# Fitting a nanobody to a head-tail joining protein

A protein surface built mostly of beta strands poses an awkward chemical problem. Greasy side chains lie beside acids and amides, and a binder has to cover the greasy ones while repaying the polar ones for any water it displaces. The target here, a head-tail joining protein, presents such a surface.

The target sequence is: MASRFARATARANRVFMDRLTDGTATYTPVSGPALLEVPYQLDLSHEVYDQDQVAMRVATILLPVERVPESRQGDTVALPDRTWRVQQVLEDDGQWRRVWVS

The starting nanobody is: EVQLLESGGGEVQPGGSLRLSCAASGFTLGTVNMSWYRQAPGKQREWVSIIFNDGGIFYAESVKGRFTISRDNAKNTLYLQMSSLRAEDTAVYYCARMTIYLVVGEVKLKNYWGQGTLVTVKP

Computed backbone of the complex, before any changes:
Amino acid sequence: MASRFARATARANRVFMDRLTDGTATYTPVSGPALLEVPYQLDLSHEVYDQDQVAMRVATILLPVERVPESRQGDTVALPDRTWRVQQVLEDDGQWRRVWVS
Amino acid sequence: EVQLLESGGGEVQPGGSLRLSCAASGFTLGTVNMSWYRQAPGKQREWVSIIFNDGGIFYAESVKGRFTISRDNAKNTLYLQMSSLRAEDTAVYYCARMTIYLVVGEVKLKNYWGQGTLVTVKP
């Protein structure tokens, strides 16, 4: 039985997913079964900076760690319009992971 | 010693095409992430395109559809085919070996630069 805190946290995350994501995707790891109906947020203009502070505007996908426990180069994220390939994890706070995609 | 040597720059009319080359030595080009940057006179350097070690490709929005990054692993050479050139594309173009890594939960990018090749698109 999940605690009241754990259930409240899960409910809050569901509300966030329903209101702030772009829909659901199929996430397919390089090795392992496809993960269906994964909530995501696409950002085509995310800024990443190099060691000299030169900005790069790149495509990223924000994914819930609960649904996608790990991401590796070569994993794919099938969206309604196209399929993206994971190249690099950019951020991971334990609940959300942002991946650079091409 | 890692070295990157760009060539193929020159003067071209608007709407024209050029192919830039970047000869790599001291490492195997096909096993690393490679990118093109450019720097216009008096402006900050900006990123143009990347080819990842697995062959995945991505472009800055300003050049998408007009520029093509590619490599020839047998020649250890990176290319940038530029077409539909505009005055705003005038810049010194640099190839770079890009290393991406995490430090304390923060992504970092490290580039090893070439010397650059000048592309001038006439106004």

Every structure and outcome below comes from computer prediction, with nothing measured in the lab. Residues are numbered sequentially along each chain, not by an antibody scheme. Each step makes replacements in the current lead, the best nanobody so far, and is judged against it. CDR2 and CDR3 are the nanobody's second and third binding loops.

1. Does I to P at position 57 in CDR2, with N to R at position 111 in CDR3, undermine the starting design? Yes, predicted binding is weaker. Neither version settles into a reliable position on the target, so contacts cannot explain the difference. The starting design remains the current lead.

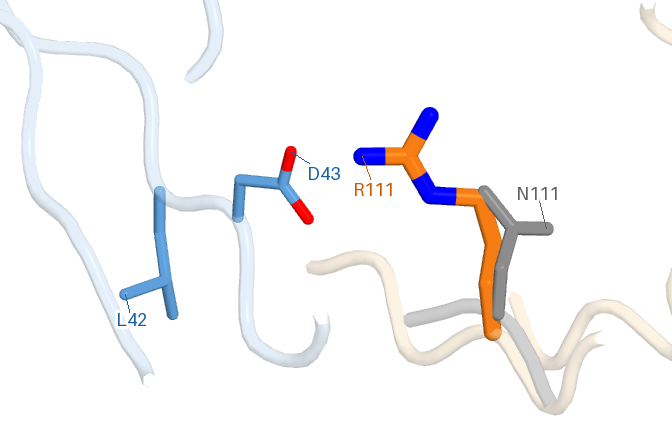
N to R at position 111 near target L42 and D43, with the old binder laid onto the new pose, the old side chain gray, the new one orange and target residues blue. Only one of the repeated predictions is pictured each time, with dashes for its possible hydrogen bonds; the text goes by what most predictions agree on, which may be fewer bonds.

2. Briefly, what do F to T at position 52 and G to L at position 56 do to binding? They are predicted to impair it. CDR2 loses an aromatic ring and a flexible glycine together, but the binder's placement is uncertain before and after, so neither loss can be singled out.

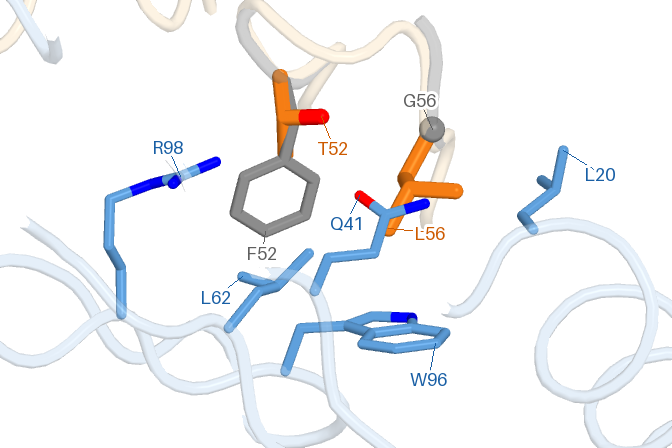
F to T at position 52 and G to L at position 56 near target L20, L62 and W96, with the old binder laid onto the new pose.

3. Would D to N at position 54 hurt the binder's grip? No, the predicted grip improves greatly. The nanobody now has a well-defined pose, in which N54 of CDR2 hydrogen-bonds to target Q73 and Q87 and rests against Q73. Asparagine is about the size of aspartate, but it is neutral and can donate hydrogen bonds as well as accept them, which probably suits these glutamines. This variant becomes the current lead.

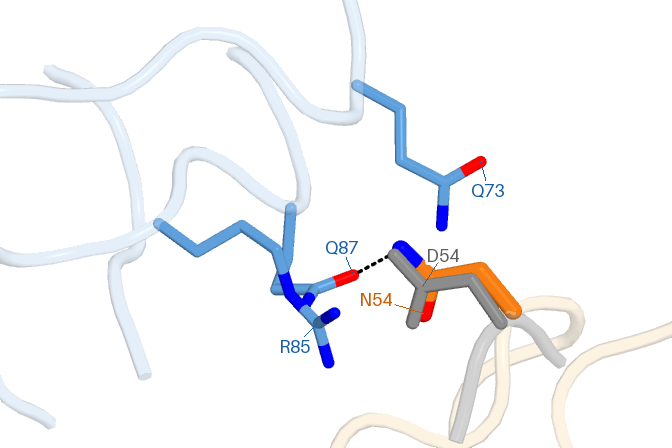
D to N at position 54, with target Q73, R85 and Q87.

4. Would dropping N to R at position 111 from the panel mean missing a better binder? No, on its own this replacement sharply lowers predicted binding. In the current lead, N111 only grazes target D50 and Q51, and with arginine the whole pose becomes uncertain. A positive charge near an aspartate looks attractive, but the long side chain may not fit there.

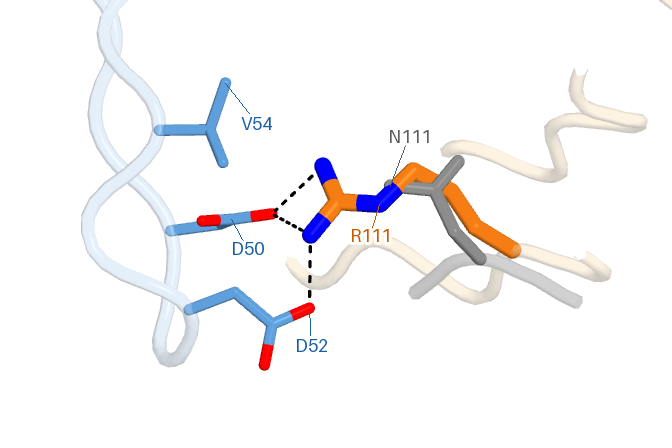
N to R at position 111, with target D50, D52 and V54.

5. Does F to Y at position 58 undermine what the current lead does well? Yes, modelled binding declines. Either ring at this CDR2 position lies against target V58 and A59. Tyrosine adds a hydrogen bond to the A59 backbone, and binder L109 gains contact with target M56. Those gains do not explain the result, though removing water from the hydroxyl may cost more than the bond returns.

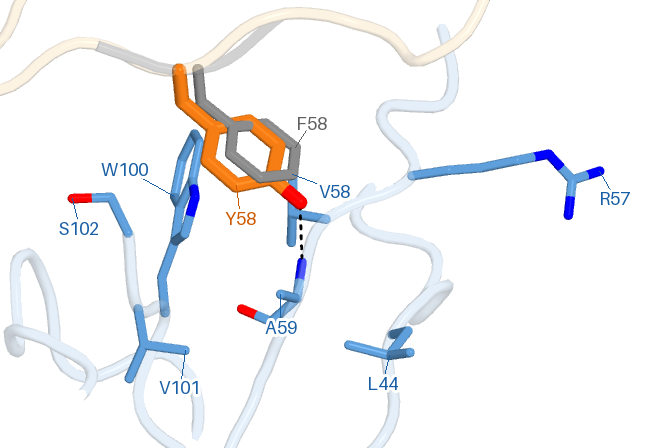
F to Y at position 58, with target V58, A59, W100 and S102.

6. In short, how do L to Y at position 109 and N to W at position 111 affect binding? The prediction is a severe loss. Binder L109 normally sits against target V48 and D50 while its backbone hydrogen-bonds to that of Q51. With both aromatics in place, no dependable pose remains. Their combined bulk may crowd this stretch of CDR3.

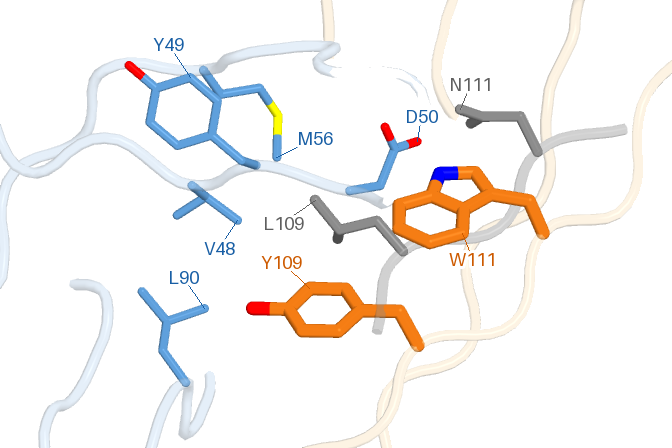
L to Y at position 109 and N to W at position 111, with target V48, D50 and M56.

7. Would I to T at position 57, with K to I at position 110, loosen the binder's hold? No, the hold is expected to tighten. Position 57 still just brushes target S102, position 110 still leans on target Q51, and binder N54 loses its hydrogen bond to target Q73, so the contacts offer no clear reason. Isoleucine may favor an extended CDR3 backbone, and threonine may suit a partly exposed spot, but neither is tested alone. Both are carried into the current lead.

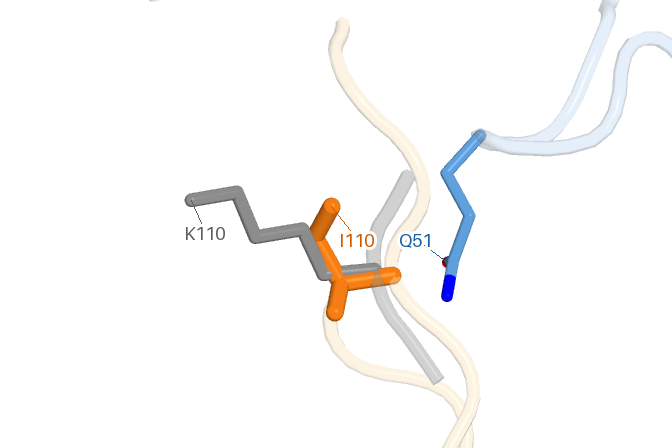
K to I at position 110, with target Q51.

8. Would skipping G to N at position 56, paired with V to P at position 107, mean overlooking a better binder? No, computed binding falls steeply. Binder G56 lightly touches target Q87 and S102, while V107 in CDR3 meets target L90 through both packing and a backbone hydrogen bond. The variant has no trustworthy pose. Proline lacks a backbone NH and could disrupt that strand-like pairing, although the lost glycine may also matter.

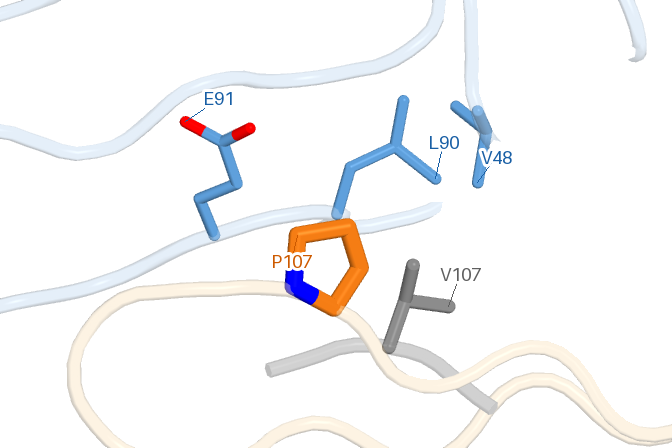
V to P at position 107, with target V48, L90 and E91.

9. Does L to K at position 102 undercut the current lead? Yes, it is predicted to bind less well. This CDR3 leucine nestles against target V89, which lysine hardly touches. Binder R45 picks up target V54, but F58 leaves target S102, and Y37 in the binder's framework loses its hydrogen bond to target D50. A charged side chain is probably a poor partner for the greasy valine.

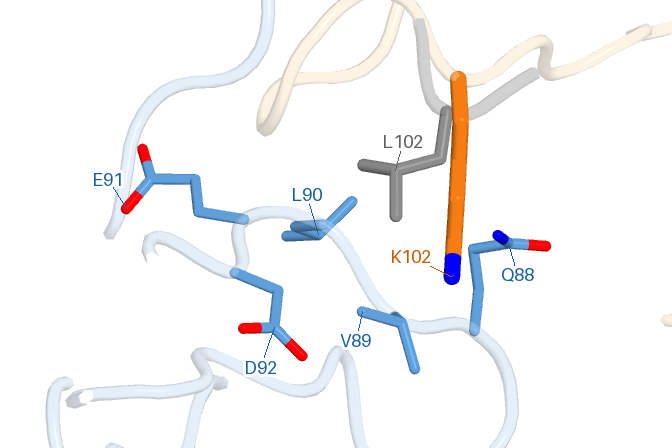
L to K at position 102, with target V89, L90, E91 and D92.

10. Briefly, what does I to M at position 50 mean for binding? It greatly impairs predicted binding. Both side chains contact target W100 from CDR2, yet with methionine the binder again loses the Y37 bond to target D50 and the F58 contact with target S102. The compact, branched isoleucine may seat the binder in a way that a longer, flexible chain cannot.

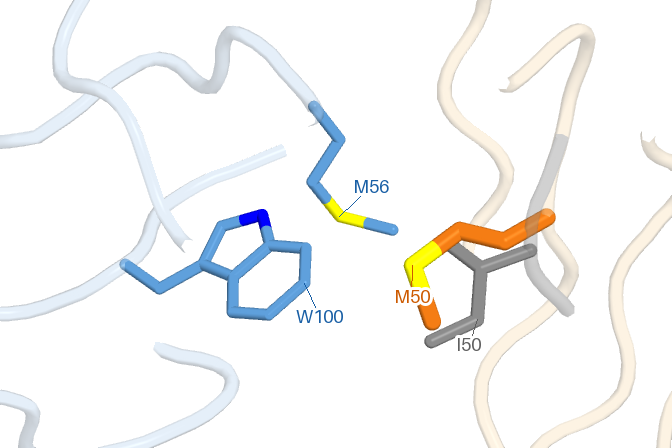
I to M at position 50, with target M56 and W100.

11. Would L to I at position 109 hurt the binder's grip? No, the modelled grip improves. Leucine in the current lead touches target V48, D50 and M56. Isoleucine keeps only D50 among these, and preserves the backbone hydrogen bond with target Q51. Extra packing therefore cannot be the reason; a side chain branched close to the backbone may instead steady the extended shape that this bond needs. The current lead now carries I109.

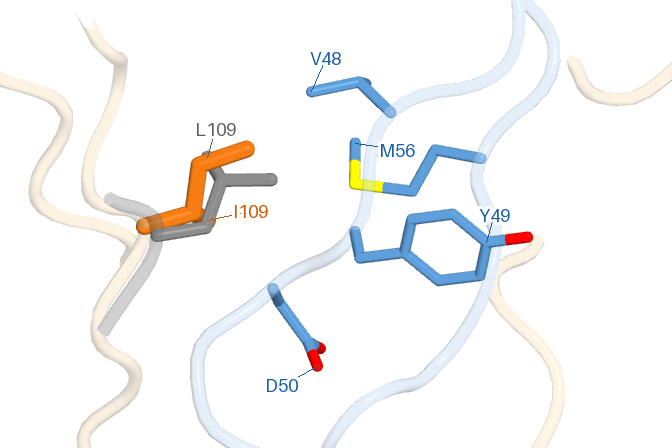
L to I at position 109, with target V48, Y49, D50 and M56.

12. Would leaving out F to Y at position 52 cost us a better binder? No, predicted binding is far weaker. Binder F52 lies against target Q87 and W100. Tyrosine keeps both, reaches S102 and hydrogen-bonds to W100, but its neighbors rearrange. Binder I50 trades target W100 for M56, and binder W47 trades target V58 for R57. N54 gains a bond to target S102, while Y37 loses its bond to target D50. Accommodating the hydroxyl seems to shift the interface into a poorer fit.

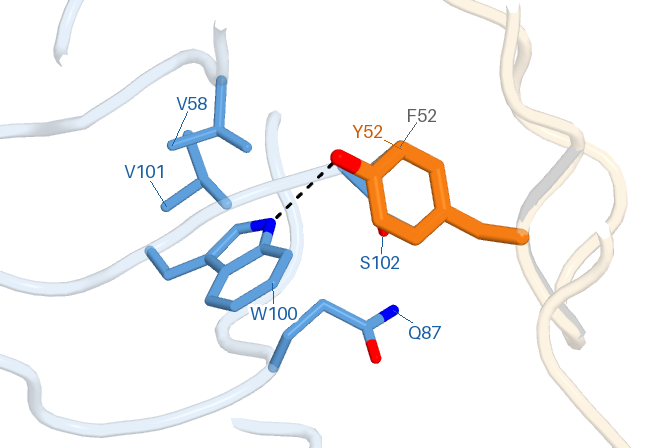
F to Y at position 52 near target Q87, W100 and S102, with the old binder laid onto the new pose.

13. Do I to T at position 50 and Y to N at position 101 undermine the current lead? Yes, computed binding suffers badly. Threonine scarcely reaches target W100, where isoleucine packs, and position 101 in CDR3 has no consistent target contact either way. Binder I100 gains contact with target W100, but the Y37 bond to target D50 goes, as does the backbone bond between binder G105 and target D92. Lost packing at 50 is a plausible cause, though Y101 could also support the loop's shape.

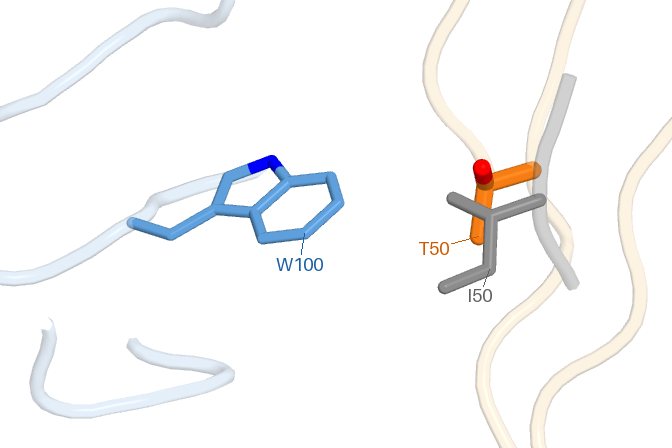
I to T at position 50, with target W100.

14. Put simply, what does I to V at position 100 do to binding? It is expected to weaken it. Both versions of this CDR3 residue rest on target Q88, so the contacts leave the result unexplained. Valine is one carbon smaller and may fill the space less well.

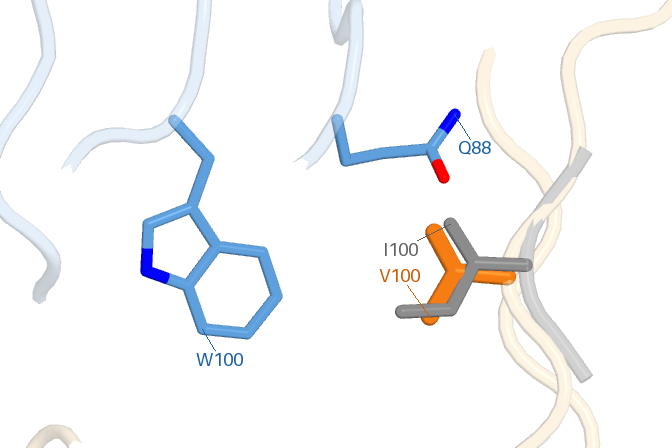
I to V at position 100, with target Q88 and W100.

15. Would I to Y at position 100, with V to A at position 107, loosen the binder's hold? Yes, the predicted hold is much weaker. Y100 still meets target Q88, and A107 keeps both the packing and the backbone bond with target L90. Elsewhere, binder R45 and M98 gain target V54 and W100 respectively, while Y37 loses its bond to target D50 and W47 leaves target V58. Adding bulk at one spot and removing it at another may tilt the binder.

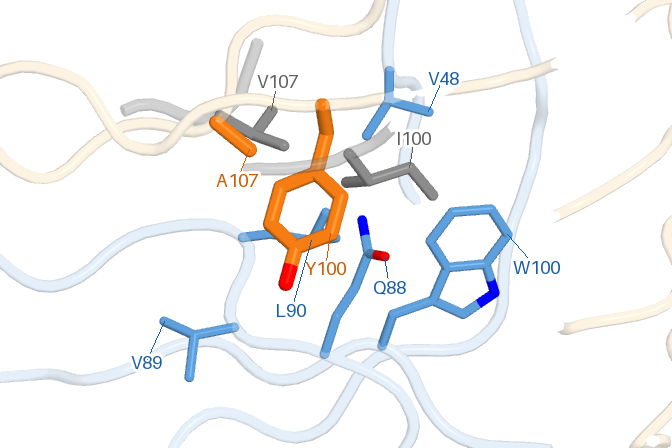
I to Y at position 100 and V to A at position 107, with target Q88, L90 and W100.

16. Would dropping N to Y at position 54 mean missing a better binder? No, modelled binding declines sharply. Tyrosine still lies against target Q73 but loses the hydrogen bond to target Q87. Since aspartate also fares poorly here, the position appears to need a side chain that is small, neutral and able to hydrogen-bond.

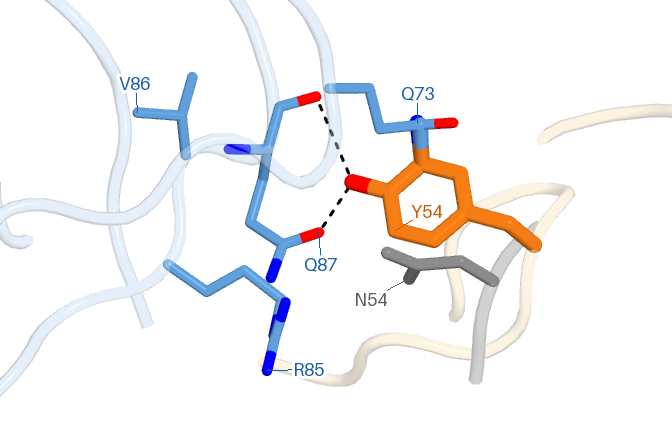
N to Y at position 54, with target Q73, R85 and Q87.

17. Do G to A at position 56 and F to T at position 58 undercut the current lead? Yes, predicted binding drops. Position 56 stays at the fringe, brushing target Q87 and now S102. Binder F58 spans target V58, A59, W100 and S102, whereas threonine reaches only W100. Binder I100 gains contact with that tryptophan, and Y37 loses its bond to target D50. The missing ring is a likely contributor, but the replacements are not separated.

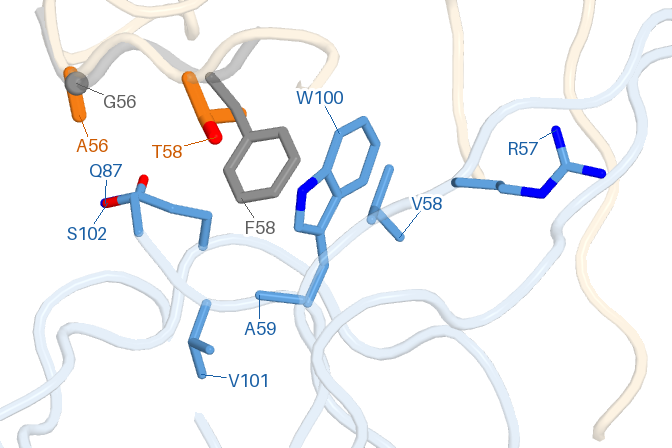
G to A at position 56 and F to T at position 58, with target V58, A59, Q87, W100 and S102.

18. Briefly, how does I to F at position 109 affect binding? It is predicted to stay about the same. Phenylalanine keeps the contact with target D50 and the backbone bond with Q51, and adds V48, Y49, M56 and W100. The wider contact may only make up for losing isoleucine's backbone preference, while leucine offers neither advantage in full. The current lead keeps I109.

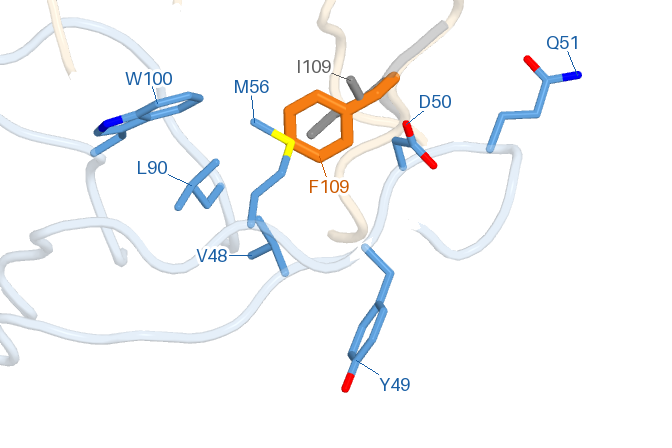
I to F at position 109, with target V48, Y49, D50, Q51, M56 and W100.

The best design in the series is the one from step 11. It combines D to N at position 54, I to T at position 57, L to I at position 109 and K to I at position 110. Its interface is modelled with confidence, and it is predicted to bind far better than the start.

Its sequence is: EVQLLESGGGEVQPGGSLRLSCAASGFTLGTVNMSWYRQAPGKQREWVSIIFNNGGTFYAESVKGRFTISRDNAKNTLYLQMSSLRAEDTAVYYCARMTIYLVVGEVKIINYWGQGTLVTVKP

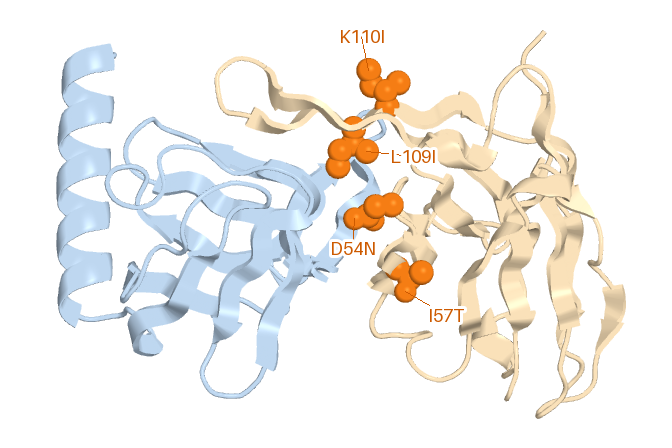
The whole final complex, with the target pale blue, the binder pale orange and the side chains that differ from the start as orange spheres.

The predictions favor a binder that covers target M56, V58 and W100 with closely fitted hydrophobic side chains, here W47, I50, F52, F58 and M98. Shape seems to count as much as greasiness: isoleucine is preferred to methionine at 50, and phenylalanine to tyrosine at 52 and 58. Around that patch they favor neutral hydrogen-bonding groups, with binder N53 bonding to target Q73, N54 to target Q87, and Y37 and N111 to target D50. Asparagine at 54 gives the largest predicted gain.

Along CDR3, the favored design pairs the backbone of binder G105, V107 and I109 with that of target D92, L90 and Q51. Aliphatic side chains accompany this pairing, with I100 on target Q88, L102 on target V89 and L90, and I110 on target Q51. Position 109 accepts isoleucine or phenylalanine. The predictions argue against aspartate or tyrosine at 54, valine at 100, lysine at 102 and arginine at 111 and, less certainly, proline at 107. They also warn against trading the existing fit for extra contacts, since every variant seen to lose the bond between binder Y37 and target D50 is predicted to bind less well.